# Reshaping a minibinder against anhydro-N-acetylmuramic acid kinase

The binder covered a patch of this Thalassospira kinase where a helix lies beside a strand, mixing nonpolar side chains with many acidic ones.

Target sequence: MQGNQVKAIGLMSGTSLDGVDAAILETDGENVRRTGHFVTVPYDPALRQRIRGCFGNLVADDAENDVADDITDVHVDAVNLLLAQSGYQARDIEVIGFHGQTVFHDPARQITRQIGNPARLAQALSVPVVADFRLEDVARGGEGAPLAPVYHGALLRGAQVEFPVAILNIGGVSNVTWVGDDRELLAFDCGPGNARLDDWVLRHTGRDFDHNGALAASGQSDAMVEVEFLKNPYFDRVPPKSLDREDMARSIDDLIMDAGLNVANGAATLAGCTVASIVAAVNHLPIAPKQWFVCGGGRHNGHVMAQLQARLNVPVTSVDMLSWDGDAVEAECFAFLAVRHLCQLPLSFPGTTGVKAPCFGGRLYHTKKAA

Starting binder, 68 residues: MTLEEILFELILAILRRIRELRRQNDPDKEPEIKALYKMLKAIVQFMNANGITVNPRRGRRRRRRRRR

The binder's two helices lay against the target's P42 and the stretch from D73 to Q85, and an arginine-rich tail followed them. All structures and binding outcomes here are computational predictions, computed in silico rather than measured.

## Round 1: F8L/I11Y/L15K/R58Y

In the binder's first helix, F8, I11 and L15 rested on the target's P42, L81 and D77, respectively, while R58 in the tail had no lasting partner. The calculation strongly disfavored the swaps and found no reliable binding arrangement. Altering so much of the nonpolar face may have spoiled its fit, but no single swap could be blamed.

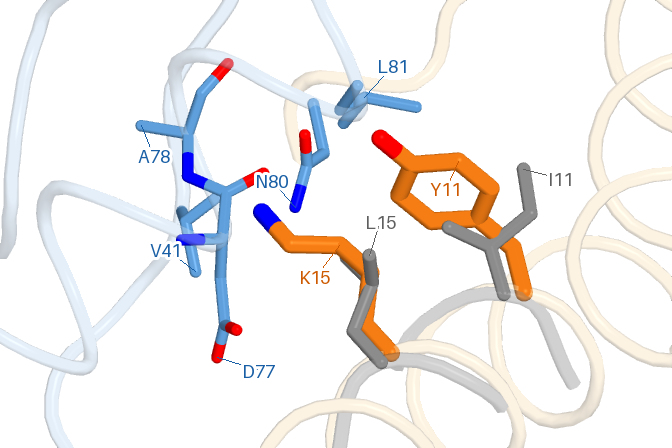
L15K and I11Y overlaid on the earlier pose near target D77, N80 and L81, with old side chains gray, new ones orange and target residues blue. Dashes in these pictures mark polar contacts in a single prediction; the text counts only contacts that most of the models share.

## Round 2: I11L/L40K/R58H/R66I

Binder I11 lay against target L81, and L40, in the second helix, grazed N80 and L81. In the tail, R58 was free and R66 brushed target R245. The predicted effect was strongly negative, with no dependable placement of the binder. A charged lysine at the edge of a nonpolar contact was one possible cause.

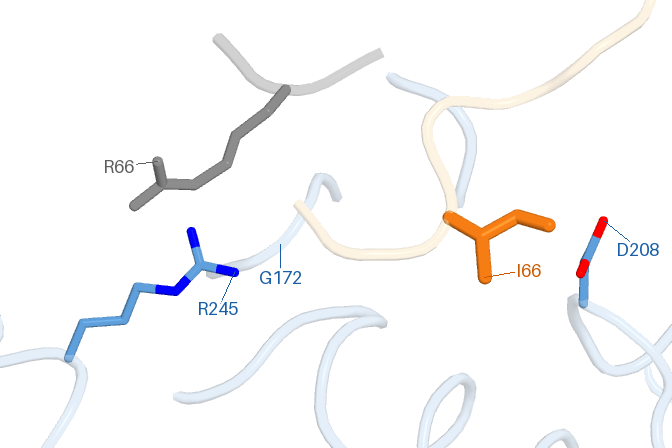
R66I overlaid on the earlier pose, near target G172, D208 and R245.

## Round 3: R23N

Binder R23, in the first helix, formed salt bridges with target D70 and D73, though it also lay near the positive R120. The swap was predicted to impair binding. The binder shifted, and asparagine only grazed D73. Short and neutral, it probably could not replace arginine's long reach to the acids.

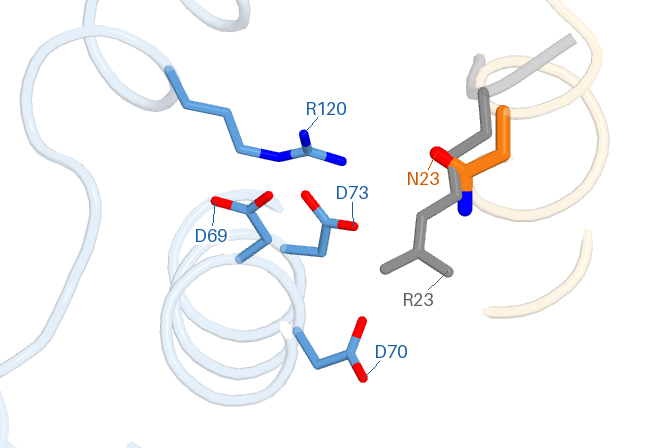
R23N among target D69, D70, D73 and R120.

## Round 4: R23H/L40Y/N55I/R66D

Binder R23 paired with target D70 and D73. The other positions made only glancing contact: L40 with target N80 and L81, N55 with F38 and T40, and R66 with R245. This combination was predicted to impair binding severely, and the model could not place it with confidence. Losing R23 may have contributed, as round 3 suggested.

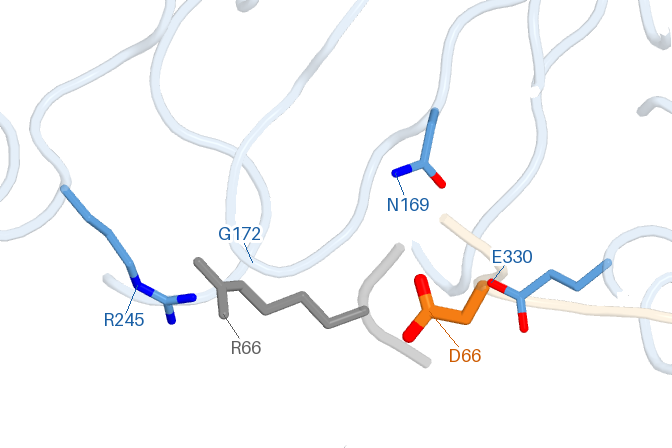
R66D overlaid on the earlier pose, near target N169, G172, R245 and E330.

## Round 5: L12I/L15Q/V54D/R58K

Binder L12 sat against target P42, L15 against D77, and V54, in the loop after the helices, against L81. R58 had no regular partner. The set was heavily disfavored by the calculation and yielded no trustworthy complex. Polar replacements at packing positions were a plausible cause, especially an aspartate facing a leucine.

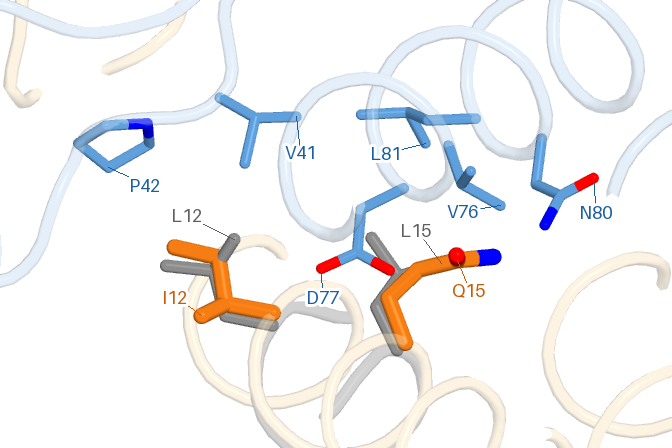
L15Q and L12I overlaid on the earlier pose, near target P42, D77 and L81.

## Round 6: V54P

This round changed only binder V54, which leaned on target L81. The predicted effect was negative. Proline rested on target Q85 instead, and in the shifted pose binder R58 met F38 while R23 lost its salt bridge to D70. Proline restricts the backbone, and may have steered the loop away from L81.

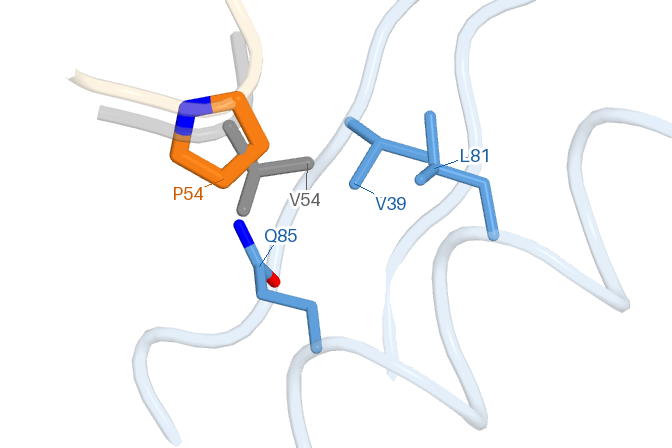
V54P beside target V39, L81 and Q85.

## Round 7: R64T

In the binder's tail, R64 formed a salt bridge with target D198. Predicted binding was essentially unchanged, and the starting design remained the running best. The pose moved, and threonine settled against target G171, G172, N194 and A195. Either this packing made up for the lost charge pair, or the pair had been worth little.

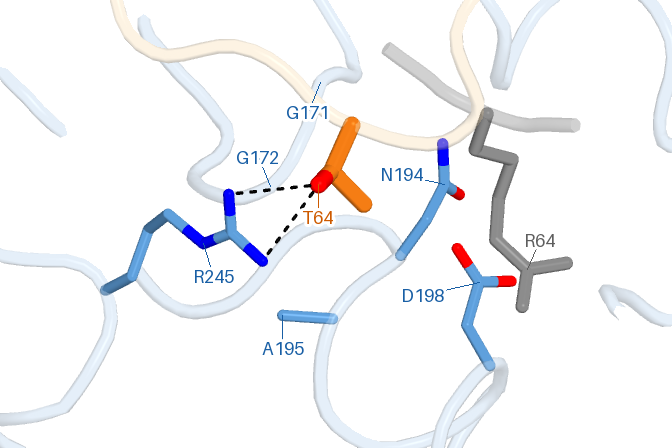
R64T near target G171, G172, N194, A195 and D198, with the old binder overlaid on the new pose.

## Round 8: N55L/R61Y/R65L/R67S

Binder N55 skimmed target F38 and T40, and R65 lightly touched a region including D327 and E330. R61 and R67 had no persistent contacts. The calculation disfavored the swaps.

In the altered pose, binder L55 met target T40 and L81, Y61 met F209 and G297, and L65 met T15. Binder S67 hydrogen-bonded to E330, and R68 paired with D189. These gains did not explain the result, though stripping positive charge near an acidic surface may have outweighed them.

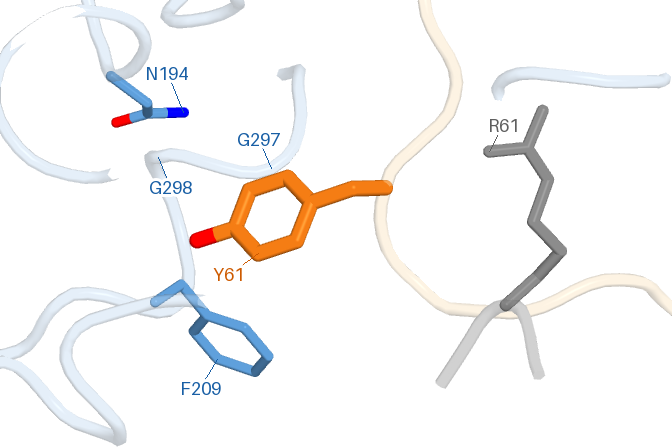
R61Y near target N194, F209, G297 and G298, with the old binder overlaid on the new pose.

## Round 9: G59F

Binder G59, between tail arginines, made no sustained contact with the target. The swap was predicted to improve binding greatly, and the variant became the running best.

Phenylalanine found no steady partner either, but the pose changed: binder N55 packed against target F38, and R58 formed a salt bridge with D325. The benefit therefore seemed indirect. Glycine allows unusual backbone freedom, and replacing it may have biased the tail toward a useful path.

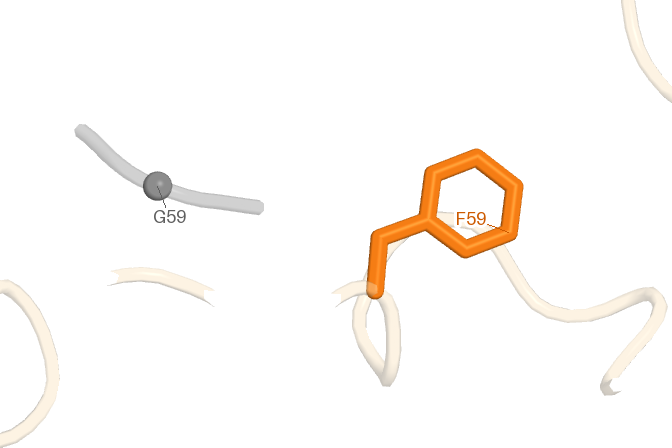
G59F, with the old binder overlaid on the new pose and no target residue close enough to draw.

## Round 10: K41N/V44A/R57K/R67A

In the binder's second helix, K41 grazed target A84, and V44 sat on A84 and Q85. In the tail, R57 paired with target D21 and lay against D327, while R67 was unengaged. The predicted effect was sharply negative, leaving the binder's position uncertain. Alanine may have been too small to fill valine's place, although the other swaps could also have mattered.

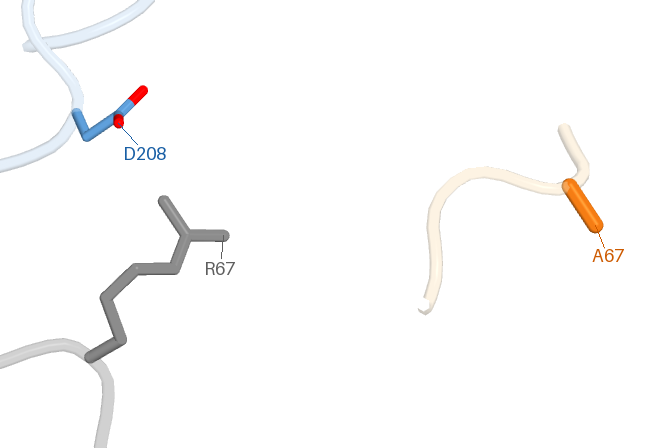
R67A overlaid on the earlier pose, near target D208.

## Round 11: L15G/R16H/V54H/R58I

Binder L15 and V54 rested on target D77 and Q85, while R16 and R58 formed salt bridges with target D44 and D325. The calculation weighed heavily against this variant and produced no convincing complex. It had given up charge pairing and packing together, and glycine may also have destabilized the first helix.

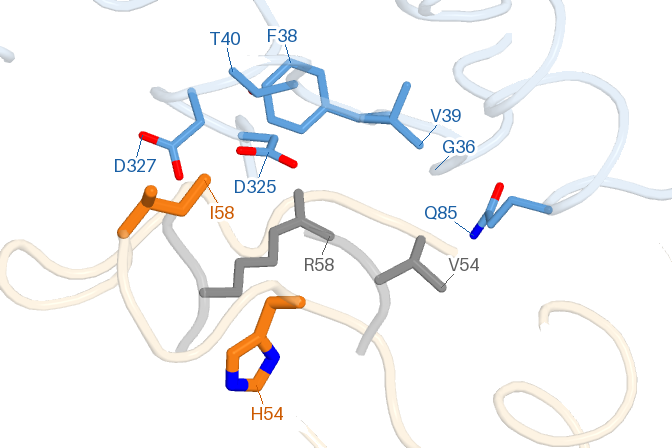
V54H and R58I overlaid on the earlier pose, near target F38, T40, Q85, D325 and D327.

## Round 12: R23K/V44W/P56Q/R67K

Binder R23 bridged target D70 and D73, V44 contacted A84 and Q85, and P56 lay on T40. R67 had no stable contact. A large loss of binding was predicted, with no well-defined pose. Both lysines preserved charge, so the bulky tryptophan or the lost proline seemed likelier causes, but neither was tested alone.

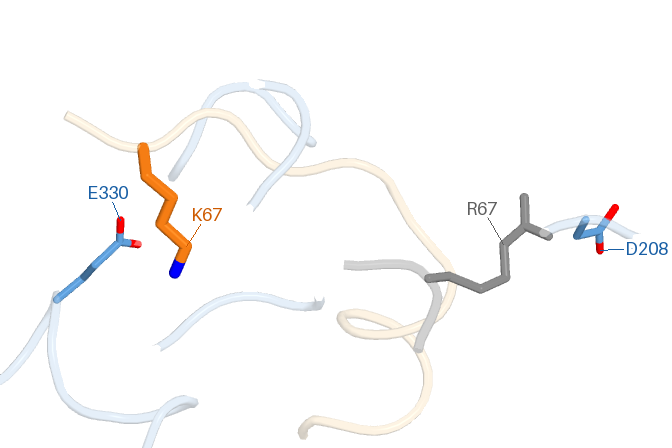
R67K overlaid on the earlier pose, near target D208 and E330.

## Round 13: L15F/E30P/I52F/N55T

Binder L15 lay against target D77, and N55 against F38. Neither E30, in the second helix, nor I52, in the following loop, held the target. The calculation favored this set, which joined G59F in the new running best.

Binder F15 reached target L81 as well as D77, and T55 packed on T40 and hydrogen-bonded to its backbone. P30 and F52 remained unengaged. As the pose shifted, binder V54 regained L81 and R60 engaged F38 and D325, while P56 left T40 and R57 and R58 lost their salt bridges. The broader ring and the backbone hydrogen bond were both plausible contributors, though their shares could not be separated.

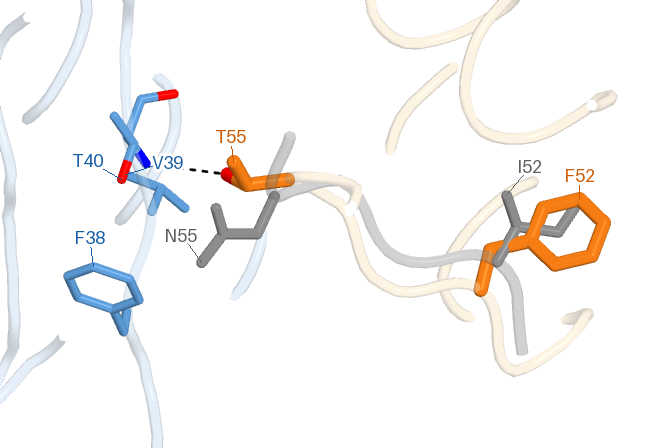
N55T and I52F beside target F38, V39 and T40.

## Round 14: Y37L

Binder Y37, in the second helix, packed against target N80. Leucine was predicted to impair binding. It made only faint contact with N80, and although binder R19 gained target V74 in the shifted pose, R61 lost its salt bridges to D21 and E330. Tyrosine's longer, flat side chain probably helped hold the binder in register.

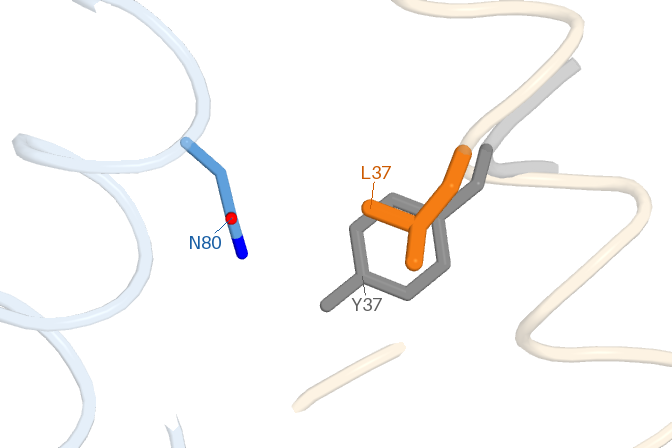
Y37L next to target N80.

## Round 15: F15H

Binder F15 spanned target D77 and L81. The predicted effect of this single swap was strongly negative, and no credible pose emerged. Histidine kept a ring but made it smaller and more polar, suggesting that the site needed nonpolar bulk despite the neighboring aspartate.

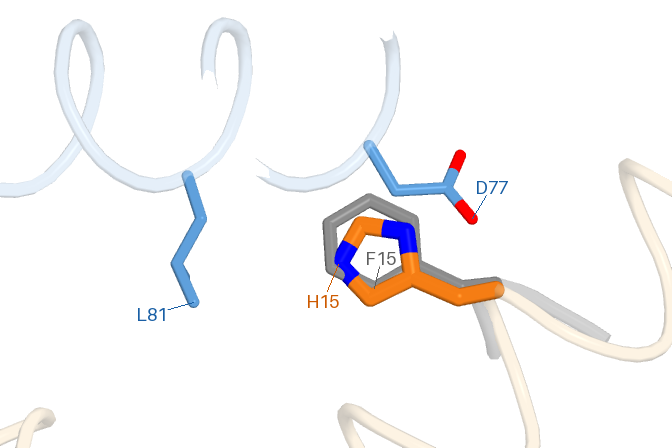
F15H beside target D77 and L81.

## Round 16: F15N/Y37F/F59L/R67Q

Binder F15 covered target D77 and L81, and Y37 rested on N80. In the tail, F59 and R67 just brushed target T40 and D199. The combination was strongly disfavored by the calculation, which could not settle on a placement. A polar residue at position 15 may have sufficed to cause this, so the result said little about the other swaps.

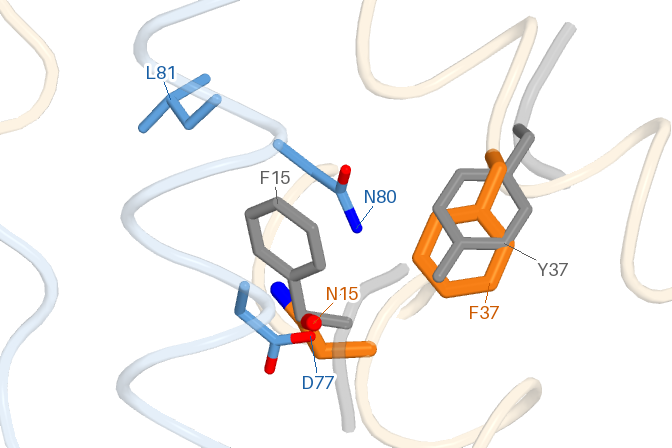
F15N and Y37F overlaid on the earlier pose, near target D77, N80 and L81.

## The final design and what the target wants

The best design came from round 13 and carried L15F/E30P/I52F/N55T/G59F. It was predicted to bind far better than the start, with a confidently modelled interface.

Final binder: MTLEEILFELILAIFRRIRELRRQNDPDKPPEIKALYKMLKAIVQFMNANGFTVTPRRFRRRRRRRRR

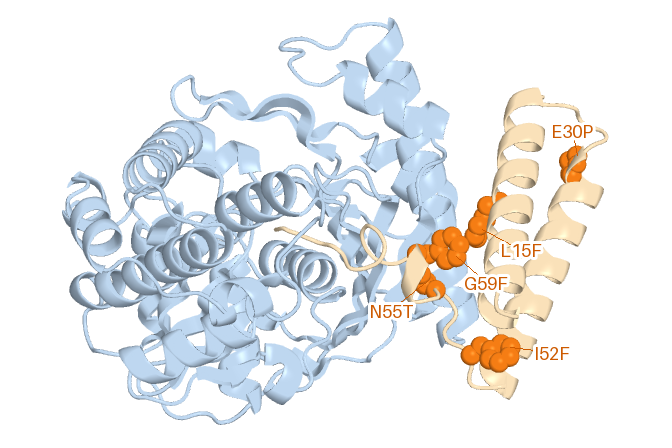
The final complex, with the target pale blue, the binder pale orange and side chains that differ from the start as orange spheres.

The predictions favored a largely nonpolar binder face: F8 and L12 on target P42, I11, F15 and V54 around L81, and V44 on A84 and Q85. Single swaps supported phenylalanine over histidine at binder position 15, tyrosine over leucine at 37, and valine over proline at 54. Evidence for the other packing positions came only from contacts and combined swaps.

Polar contacts surrounded this face. Binder T55 and N48 hydrogen-bonded to the target backbone at T40 and Q85. Binder R16 paired with target D44, R19 with D44 and D77, R60 with D325 and D327, and R61 with D21 and E330. Arginine was also preferred to asparagine at binder position 23, although it was not among the final design's main contacts. In the tail, phenylalanine at 59 was much preferred to glycine, apparently through an indirect effect.

The predictions argued against small or polar residues at binder position 15 and against removing several tail arginines together, even though R64 alone proved replaceable. Overall, they favored snug nonpolar packing around the target's L81, with arginines reaching the surrounding acids.